# Minibinder variants against a bacterial Nudix hydrolase domain-containing protein

Target sequence: MAFQDMYRLSAHAVLFNASNQVLLLKATYADHAWGLPGGALDMGETIHQALVRECQEEIGCDVEVEYLSGVYFHQAVQSHAFIFKCKVSEHVDIQLSDEHSEYRWFNLDELSKVQRIRVEDCLNFNGTVISRAF

Starting binder sequence: QKHLSRHMRNRITGAFLGVGLYDDDVDGADLNRAFQETKRQLIADPGLTEIRVPLKKGMTVVVRIKGGDVFARIER

The two are predicted to dock like this:
């Protein structure tokens, strides 16, 4: 491995409601996929700074980070995704940016396999950060 | 040497990440090969609007470029 090998980094928030449903946002790009709030780091940011900035941009909310639950290597694009358990007020006023057309609270059984694994690791966090490759 | 714009690189990345997140059958390393091939083809011919890259198990990733947006899906 050379020092010039490069990885993308991203940070994403898992937000549960009182019914343990997870917040996903529907992209206006790609195939309009549903995804966790979050995105790539800007240069000069810590992963926590990127998480808070992305949530403010995408859902208009100042999230509180509770913990990092897992780090996931997504081979397709050579990206390490950092998944954080976050919280907002129980009656959050979500305000989407132009990048997302909808938001919705999903039951975990509605998620794709990869997304469900990441969210379940977050729900079942026991103090040890999980590391996986996809 | 030719390079893709930052915008196009980000759109291609997002499209392929989405395929990996939502298609349970696609191998990540196989998809990475198609991701790199897609970028190579667009560098060589920026006017392309559709790219098809064969994957293992008889699948094909179909990439479409329209209006500055990039879409990717699996055909079986």
């Amino acid at each position: 491995m050379a020092f010039q090998d490069m990885y993308r980094l991203s940070a994403h928030a898992v937000l549960f409601n009182a019914s343990n449903q997870v917040l996903l946002l529907k992209a206006t790009y790609a195939d309009h996929a549903w995804g966790l709030p979050g995105g790539a780091l800007d240069m000069g940011e810590t992963i926590h700074q990127a998480l808070v900035r992305e949530c403010q941009e995408e859902i208009g909310c100042d999230v509180e980070v509770e913990y990092l639950s897992g780090v996931y290597f997504h081979q397709a694009v050579q990206s390490h995704a950092f998944i954080f358990k976050c919280k907002v007020s129980e009656h959050v006023d979500i305000q989407l940016s132009d990048e997302h057309s909808e938001y919705r609270w999903f039951n975990l059984d509605e998620l794709s396999k990869v997304q469900r694994i990441r969210v379940e690791d977050c729900l079942n966090f026991n103090g040890t950060v999980i590391s996986r490759a996809f | 040497q030719k390079h893709l714009s930052r915008h196009m690189r980000n759109r291609i990345t997002g499209a392929f990440l989405g395929v990996g997140l939502y298609d349970d059958d696609v191998d990540g390393a196989d998809l990475n090969r198609a991701f790199q091939e897609t970028k190579r083809q667009l560098i060589a011919d920026p006017g392309l609007t559709e790219i098809r890259v064969p994957l293992k198990k008889g699948m094909t990733v179909v990439v479409r470029i329209k209006g500055g947006d990039v879409f990717a899906r699996i055909e079986r």

All structures and changes in binding described here are computed predictions, not laboratory measurements.

## 1. F16I

Phe16, in the binder's first helix, only grazes target Ala76 and Val77. For the F16I variant, predicted affinity falls sharply relative to the starting design, which remains the running best. The variant cannot be placed reliably on the target, and the sparse original contacts do not explain so large a loss. The ring may support the binder's own fold.

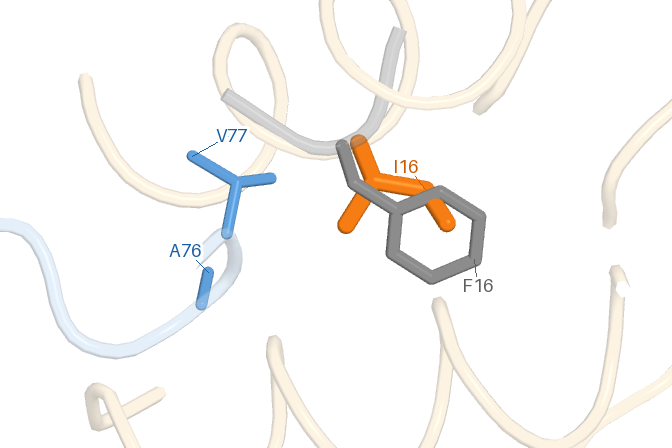
F16I laid onto the starting pose, with the old side chain in gray, the new one in orange, and target Ala76 and Val77 in blue. Each close-up shows one of several predicted models, with close polar atoms joined by dashes; the text goes by what most predictions agree on, which may be fewer bonds.

## 2. Y22N

Binder Tyr22, late in helix 1, lies against target Ala33 and Trp34 and hydrogen-bonds to the Trp34 backbone. According to the structural model, Y22N greatly increases binding, and the variant becomes the running best. Asparagine gives up the packing but keeps the hydrogen bond, while binder Leu21 gains contact with target Gln115. The smaller side chain probably lets this end of the helix seat better.

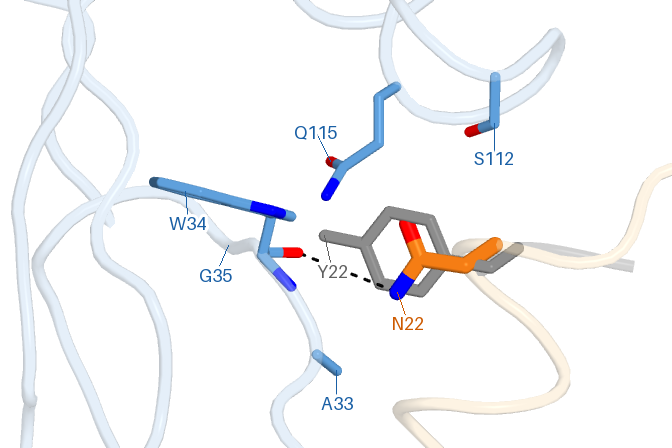
Y22N with target Ala33, Trp34 and Gln115.

## 3. N10Y

Asn10, in binder helix 1, has no consistent contact with the target. The model estimates that N10Y makes little difference to binding, so the mutation is not kept. Tyrosine finds no steady partner either, which suggests that its extra surface goes unused.

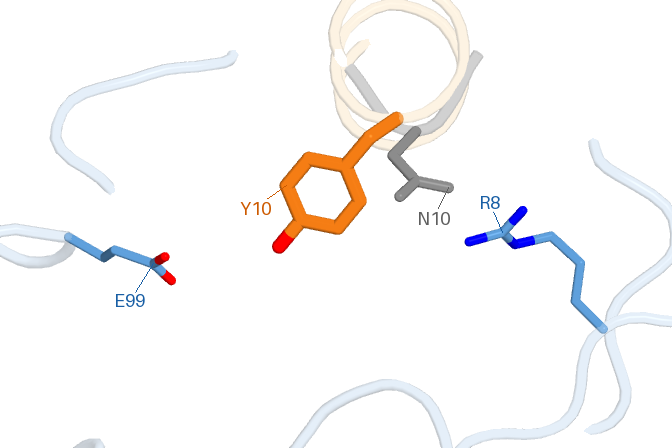
N10Y with target Arg8 and Glu99.

## 4. N10A

N10A trims the same unengaged binder side chain to a methyl group. Predicted affinity stays about the same, and Asn10 is retained. Alanine also makes no lasting contact. Elsewhere, binder Asn22 loses its hydrogen bond to target Trp34, and binder Phe71 leaves target Tyr29, apparently at little cost.

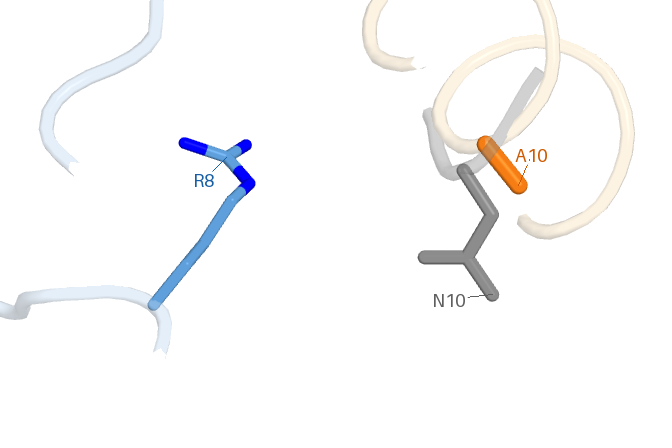
N10A with target Arg8.

## 5. G28I

Gly28, in binder helix 2, makes only glancing contact with target Gln75 and Ala76. For the G28I variant, computed affinity falls relative to the running best, so glycine stays.

Isoleucine rests against target Ala76 and Phe134, and binder Leu21 and Asn22 gain some packing. However, binder Asn32 loses its hydrogen bond to the target's Gln75 backbone, and binder Leu21 and Phe71 part from target Gln115 and Ala30, respectively. The added bulk may shift the binder at a cost that the new contacts do not repay.

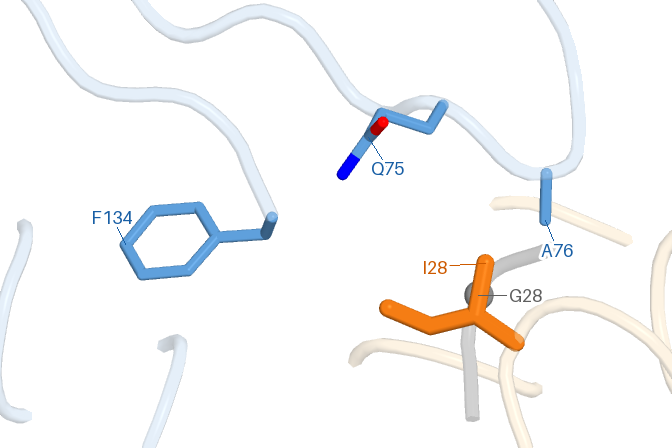
G28I with target Gln75, Ala76 and Phe134.

## 6. A29K

The next residue in binder helix 2, Ala29, brushes target Gln75. In the model, A29K leaves binding essentially unaffected, and it is not carried forward. Lysine lies along Gln75, but contact between two flexible, polar side chains probably adds little.

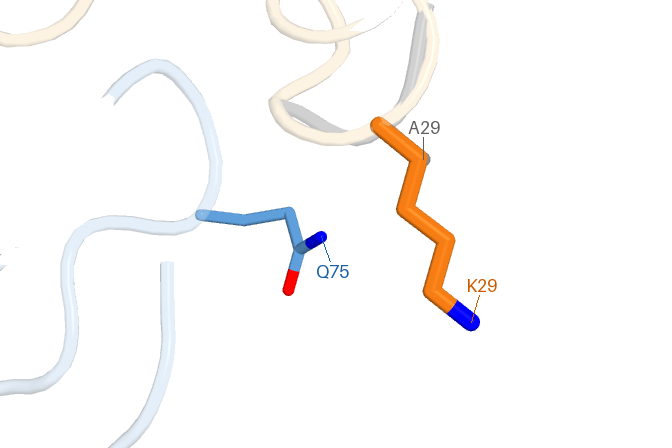
A29K with target Gln75.

## 7. G20F

Gly20, in binder helix 1, is just within reach of target Val114. The model estimates that G20F boosts binding, and the mutation joins Y22N in the running best.

The ring packs against target Ala76, Val114 and Phe134. Binder Leu21 gains contact with target Val114 and Arg118, and binder Asn22 with target Ala33, although binder Phe71 leaves target Ala30. Phenylalanine likely fills a hydrophobic space that glycine leaves empty. G28I also reaches Ala76 and Phe134, so the position from which a side chain approaches this patch seems to matter.

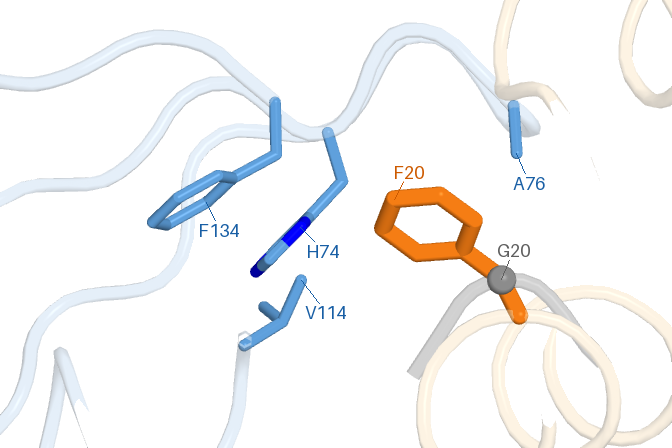
G20F with target His74, Ala76, Val114 and Phe134.

## 8. R9D

R9D reverses the charge of Arg9, a residue of binder helix 1 with no steady partner on the target. Predicted affinity goes up, and this variant is the new running best.

Aspartate only skims target Arg8, but binder Thr13 now hydrogen-bonds to that arginine, and the backbone of binder Leu21 hydrogen-bonds to target Gln115. A plausible reason is electrostatic: replacing a positive charge near Arg8 with a negative one can relieve repulsion even without a salt bridge.

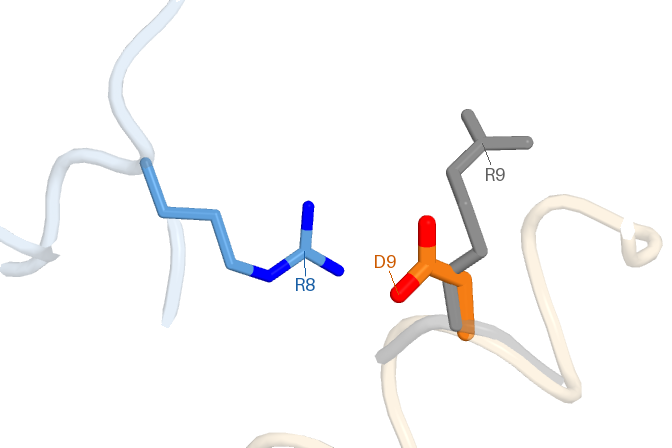
R9D with target Arg8.

## 9. N32T

Asn32, in binder helix 2, hydrogen-bonds to the backbone of target Gln75 and Ala76 and sits against Ala76. For the N32T variant, modelled affinity falls far below that of the running best, and the mutation is dropped.

Threonine keeps those local contacts, and the losses appear elsewhere. Binder Arg6 loses its salt bridge to target Asp42, binder Phe20 leaves target Ala76, and binder Leu21 loses its backbone hydrogen bond to target Gln115. Threonine is short and branched at its beta carbon, so it may strain the helix or tilt the binder in reaching the same partners.

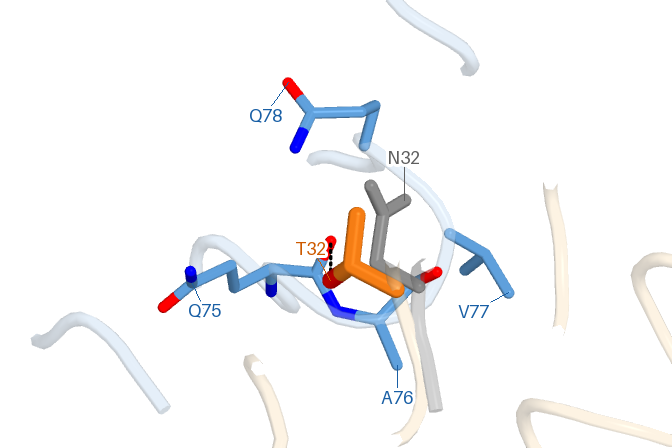
N32T with target Gln75, Ala76, Val77 and Gln78.

## 10. L17F

Leu17, in binder helix 1, nestles against target His74 and Val77. According to the structural model, L17F decreases binding, so leucine is retained. Phenylalanine touches the same two residues, but the backbone of binder Leu21 no longer hydrogen-bonds to target Gln115. The larger, stiffer side chain may prop the helix away from a site that leucine already fills.

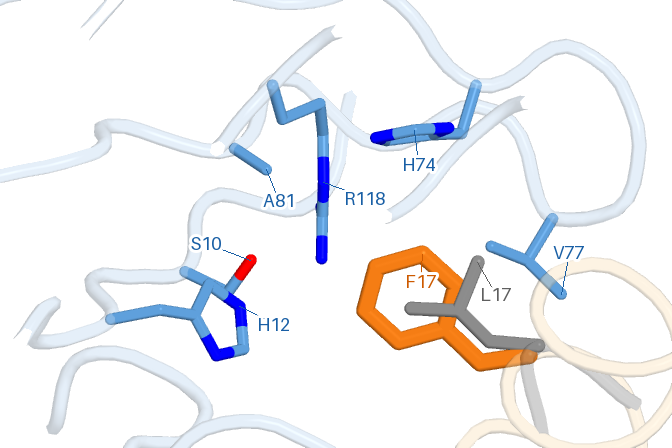
L17F with target His74, Val77 and their surroundings.

## 11. L21S

In helix 1, binder Leu21 packs against target Val114, Gln115 and Arg118, while its backbone hydrogen-bonds to target Ser112 and Gln115. The model estimates that L21S severely diminishes binding, and the running best stands.

Serine holds no steady contact, even through its backbone. Binder Phe20 also loses target Val114, and binder Asn22 loses target Ala33 and Trp34. The leucine side chain thus appears to anchor this whole end of the helix.

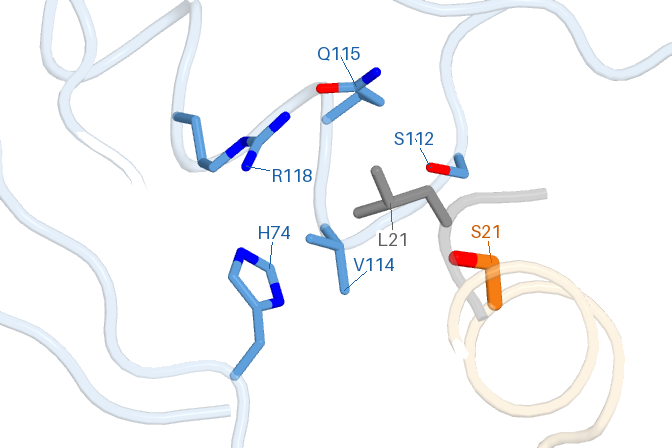
L21S with target Ser112, Val114, Gln115 and Arg118.

## 12. D24Y

Asp24, in the loop after binder helix 1, touches target Ser112 and Lys113 and hydrogen-bonds to the Lys113 backbone. Predicted affinity for the D24Y variant goes down steeply, so aspartate stays. No reliable bound arrangement emerges from which to read new contacts. A compact carboxylate likely suits a backbone amide beside a positive lysine in a way that bulky, neutral tyrosine cannot.

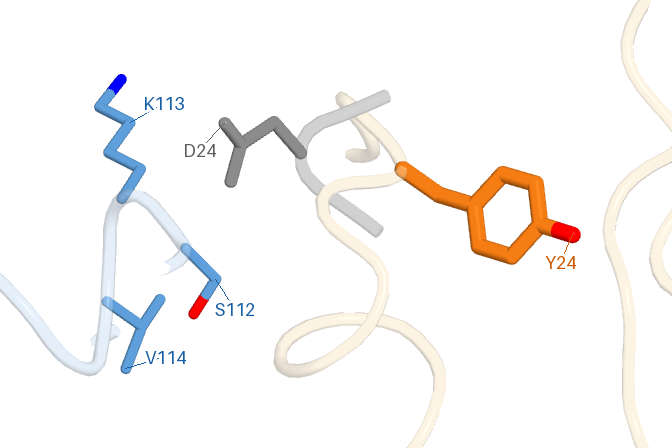
D24Y with target Ser112, Lys113 and Val114.

## 13. L31P

Leu31, in binder helix 2, leans on target Ala76. For the L31P variant, expected affinity falls sharply relative to the running best, and the mutation is discarded.

Proline still touches Ala76, and a new hydrogen bond joins the backbones of binder Val70 and target Ala30. Yet binder Phe20 loses target Val114 and Phe134, and binder Leu21 loses its hydrogen bond to target Gln115. Proline lacks the amide hydrogen that a helix uses, so it probably distorts helix 2 and displaces helix 1 in turn.

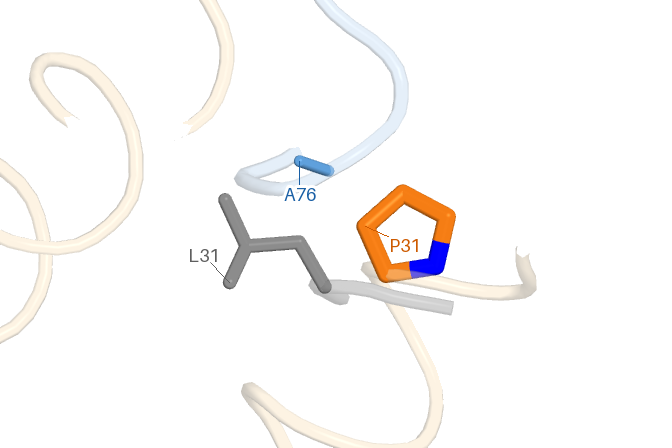
L31P with target Ala76.

## 14. R6K

Arg6, early in binder helix 1, forms a salt bridge with target Asp42. According to the model, R6K leaves binding largely unaffected, and Arg6 is kept. Lysine preserves the charge but makes no persistent contact. The bridge itself therefore seems to contribute little, as is common for ion pairs that compete with water.

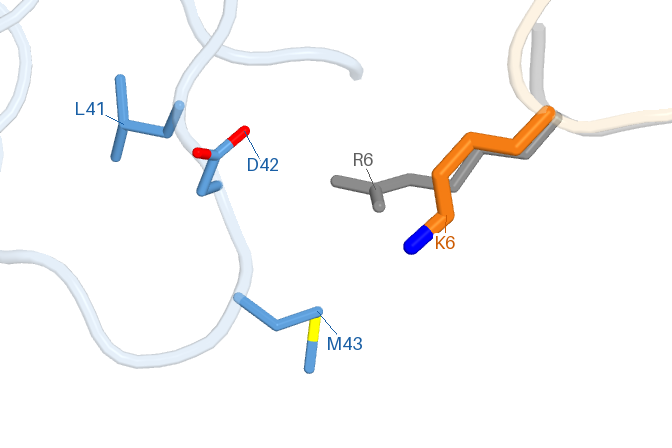
R6K with target Leu41, Asp42 and Met43.

## 15. N10D

In the current running best, Asn10 of binder helix 1 hydrogen-bonds to target Arg8. The model estimates that N10D does not appreciably change binding, so it is not adopted. Aspartate turns the hydrogen bond into a salt bridge, but the cost of shedding water may offset the attraction. As with tyrosine and alanine, the identity of this residue seems to matter little.

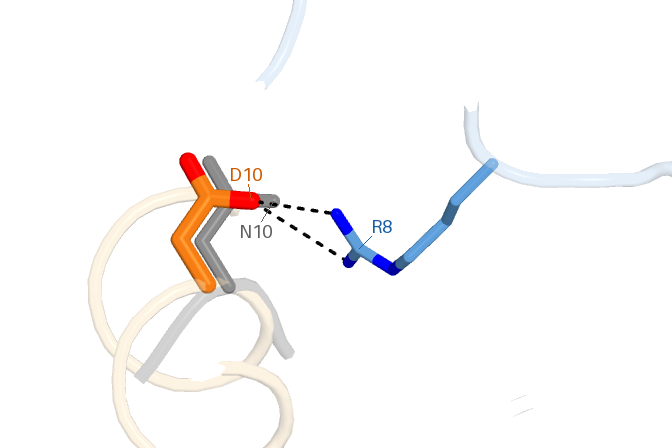
N10D with target Arg8.

## 16. F35Y

Phe35, in binder helix 2, rests on target Val77. Predicted affinity for the F35Y variant stays about the same, and phenylalanine remains. Tyrosine keeps the packing and adds a hydrogen bond to target Arg8, while binder Phe71 gains contact with target Asp31. The new bond may simply replace one made with water.

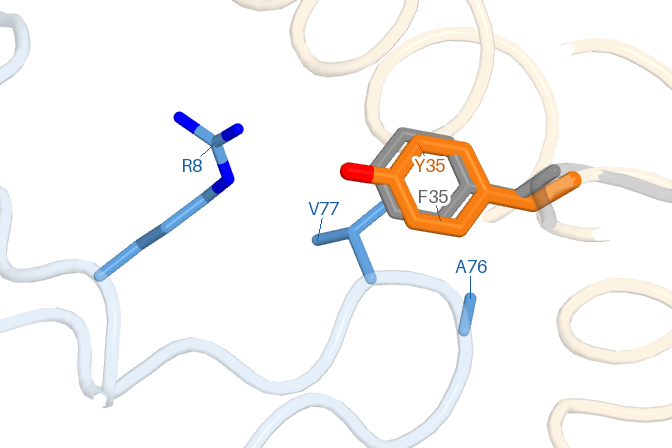
F35Y with target Arg8, Ala76 and Val77.

## 17. N32H

N32H returns to binder Asn32 in helix 2, which touches target Ala76 and hydrogen-bonds to the backbone of Gln75 and Ala76. For this variant, predicted affinity stays level with the running best, which is unchanged.

Histidine preserves those interactions and adds packing against target Gln75 and Gln78, while binder Phe35 reaches target Arg8. Like asparagine and unlike threonine, histidine carries a flat polar group on an unbranched beta carbon, which may explain why it is tolerated.

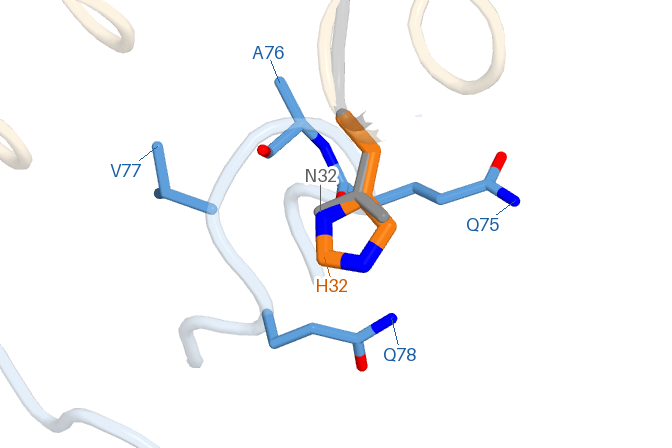
N32H with target Gln75, Ala76, Val77 and Gln78.

## The resulting design

The best design overall carries R9D, G20F and Y22N. It is predicted to bind far better than the starting design, and its interface is modelled with confidence.

Final binder sequence: QKHLSRHMDNRITGAFLGVFLNDDDVDGADLNRAFQETKRQLIADPGLTEIRVPLKKGMTVVVRIKGGDVFARIER

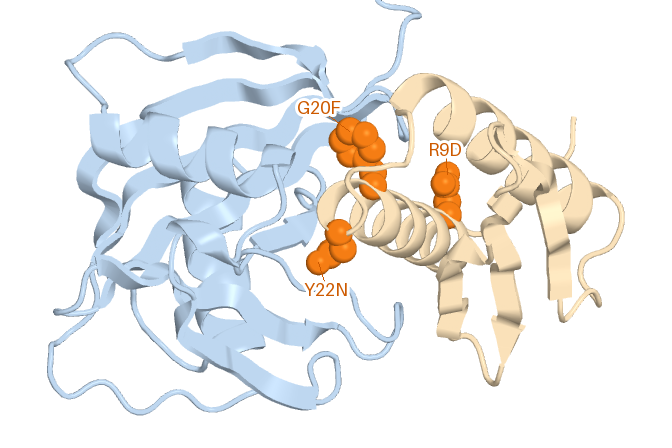
The final complex, with the target in pale blue, the binder in pale orange, and the side chains from R9D, G20F and Y22N as orange spheres.

## What this target wants from a binder

The predictions favor a hydrophobic face on binder helix 1, with each side chain sized to its site. Binder Leu17 meets target His74 and Val77, binder Phe20 covers target Ala76, Val114 and Phe134, and binder Leu21 lies against target Val114, Gln115 and Arg118. In helix 2, binder Leu31 and an aromatic residue at position 35 cover target Ala76 and Val77.

Around this face, the predictions favor compact polar groups that bond to the target's backbone: binder Asn22 for target Trp34, binder Asp24 for target Lys113, and asparagine or histidine at binder position 32 for target Gln75 and Ala76. Near target Arg8, aspartate is preferred to arginine at binder position 9. The substitutions tried at binder positions 6, 10, 29 and 35 make little predicted difference, even when they add a contact.

The binder changes to avoid, by these predictions, are added bulk at 17 or 28, tyrosine at 22 or 24, serine at 21, proline at 31, and beta-branched replacements for Phe16 or Asn32.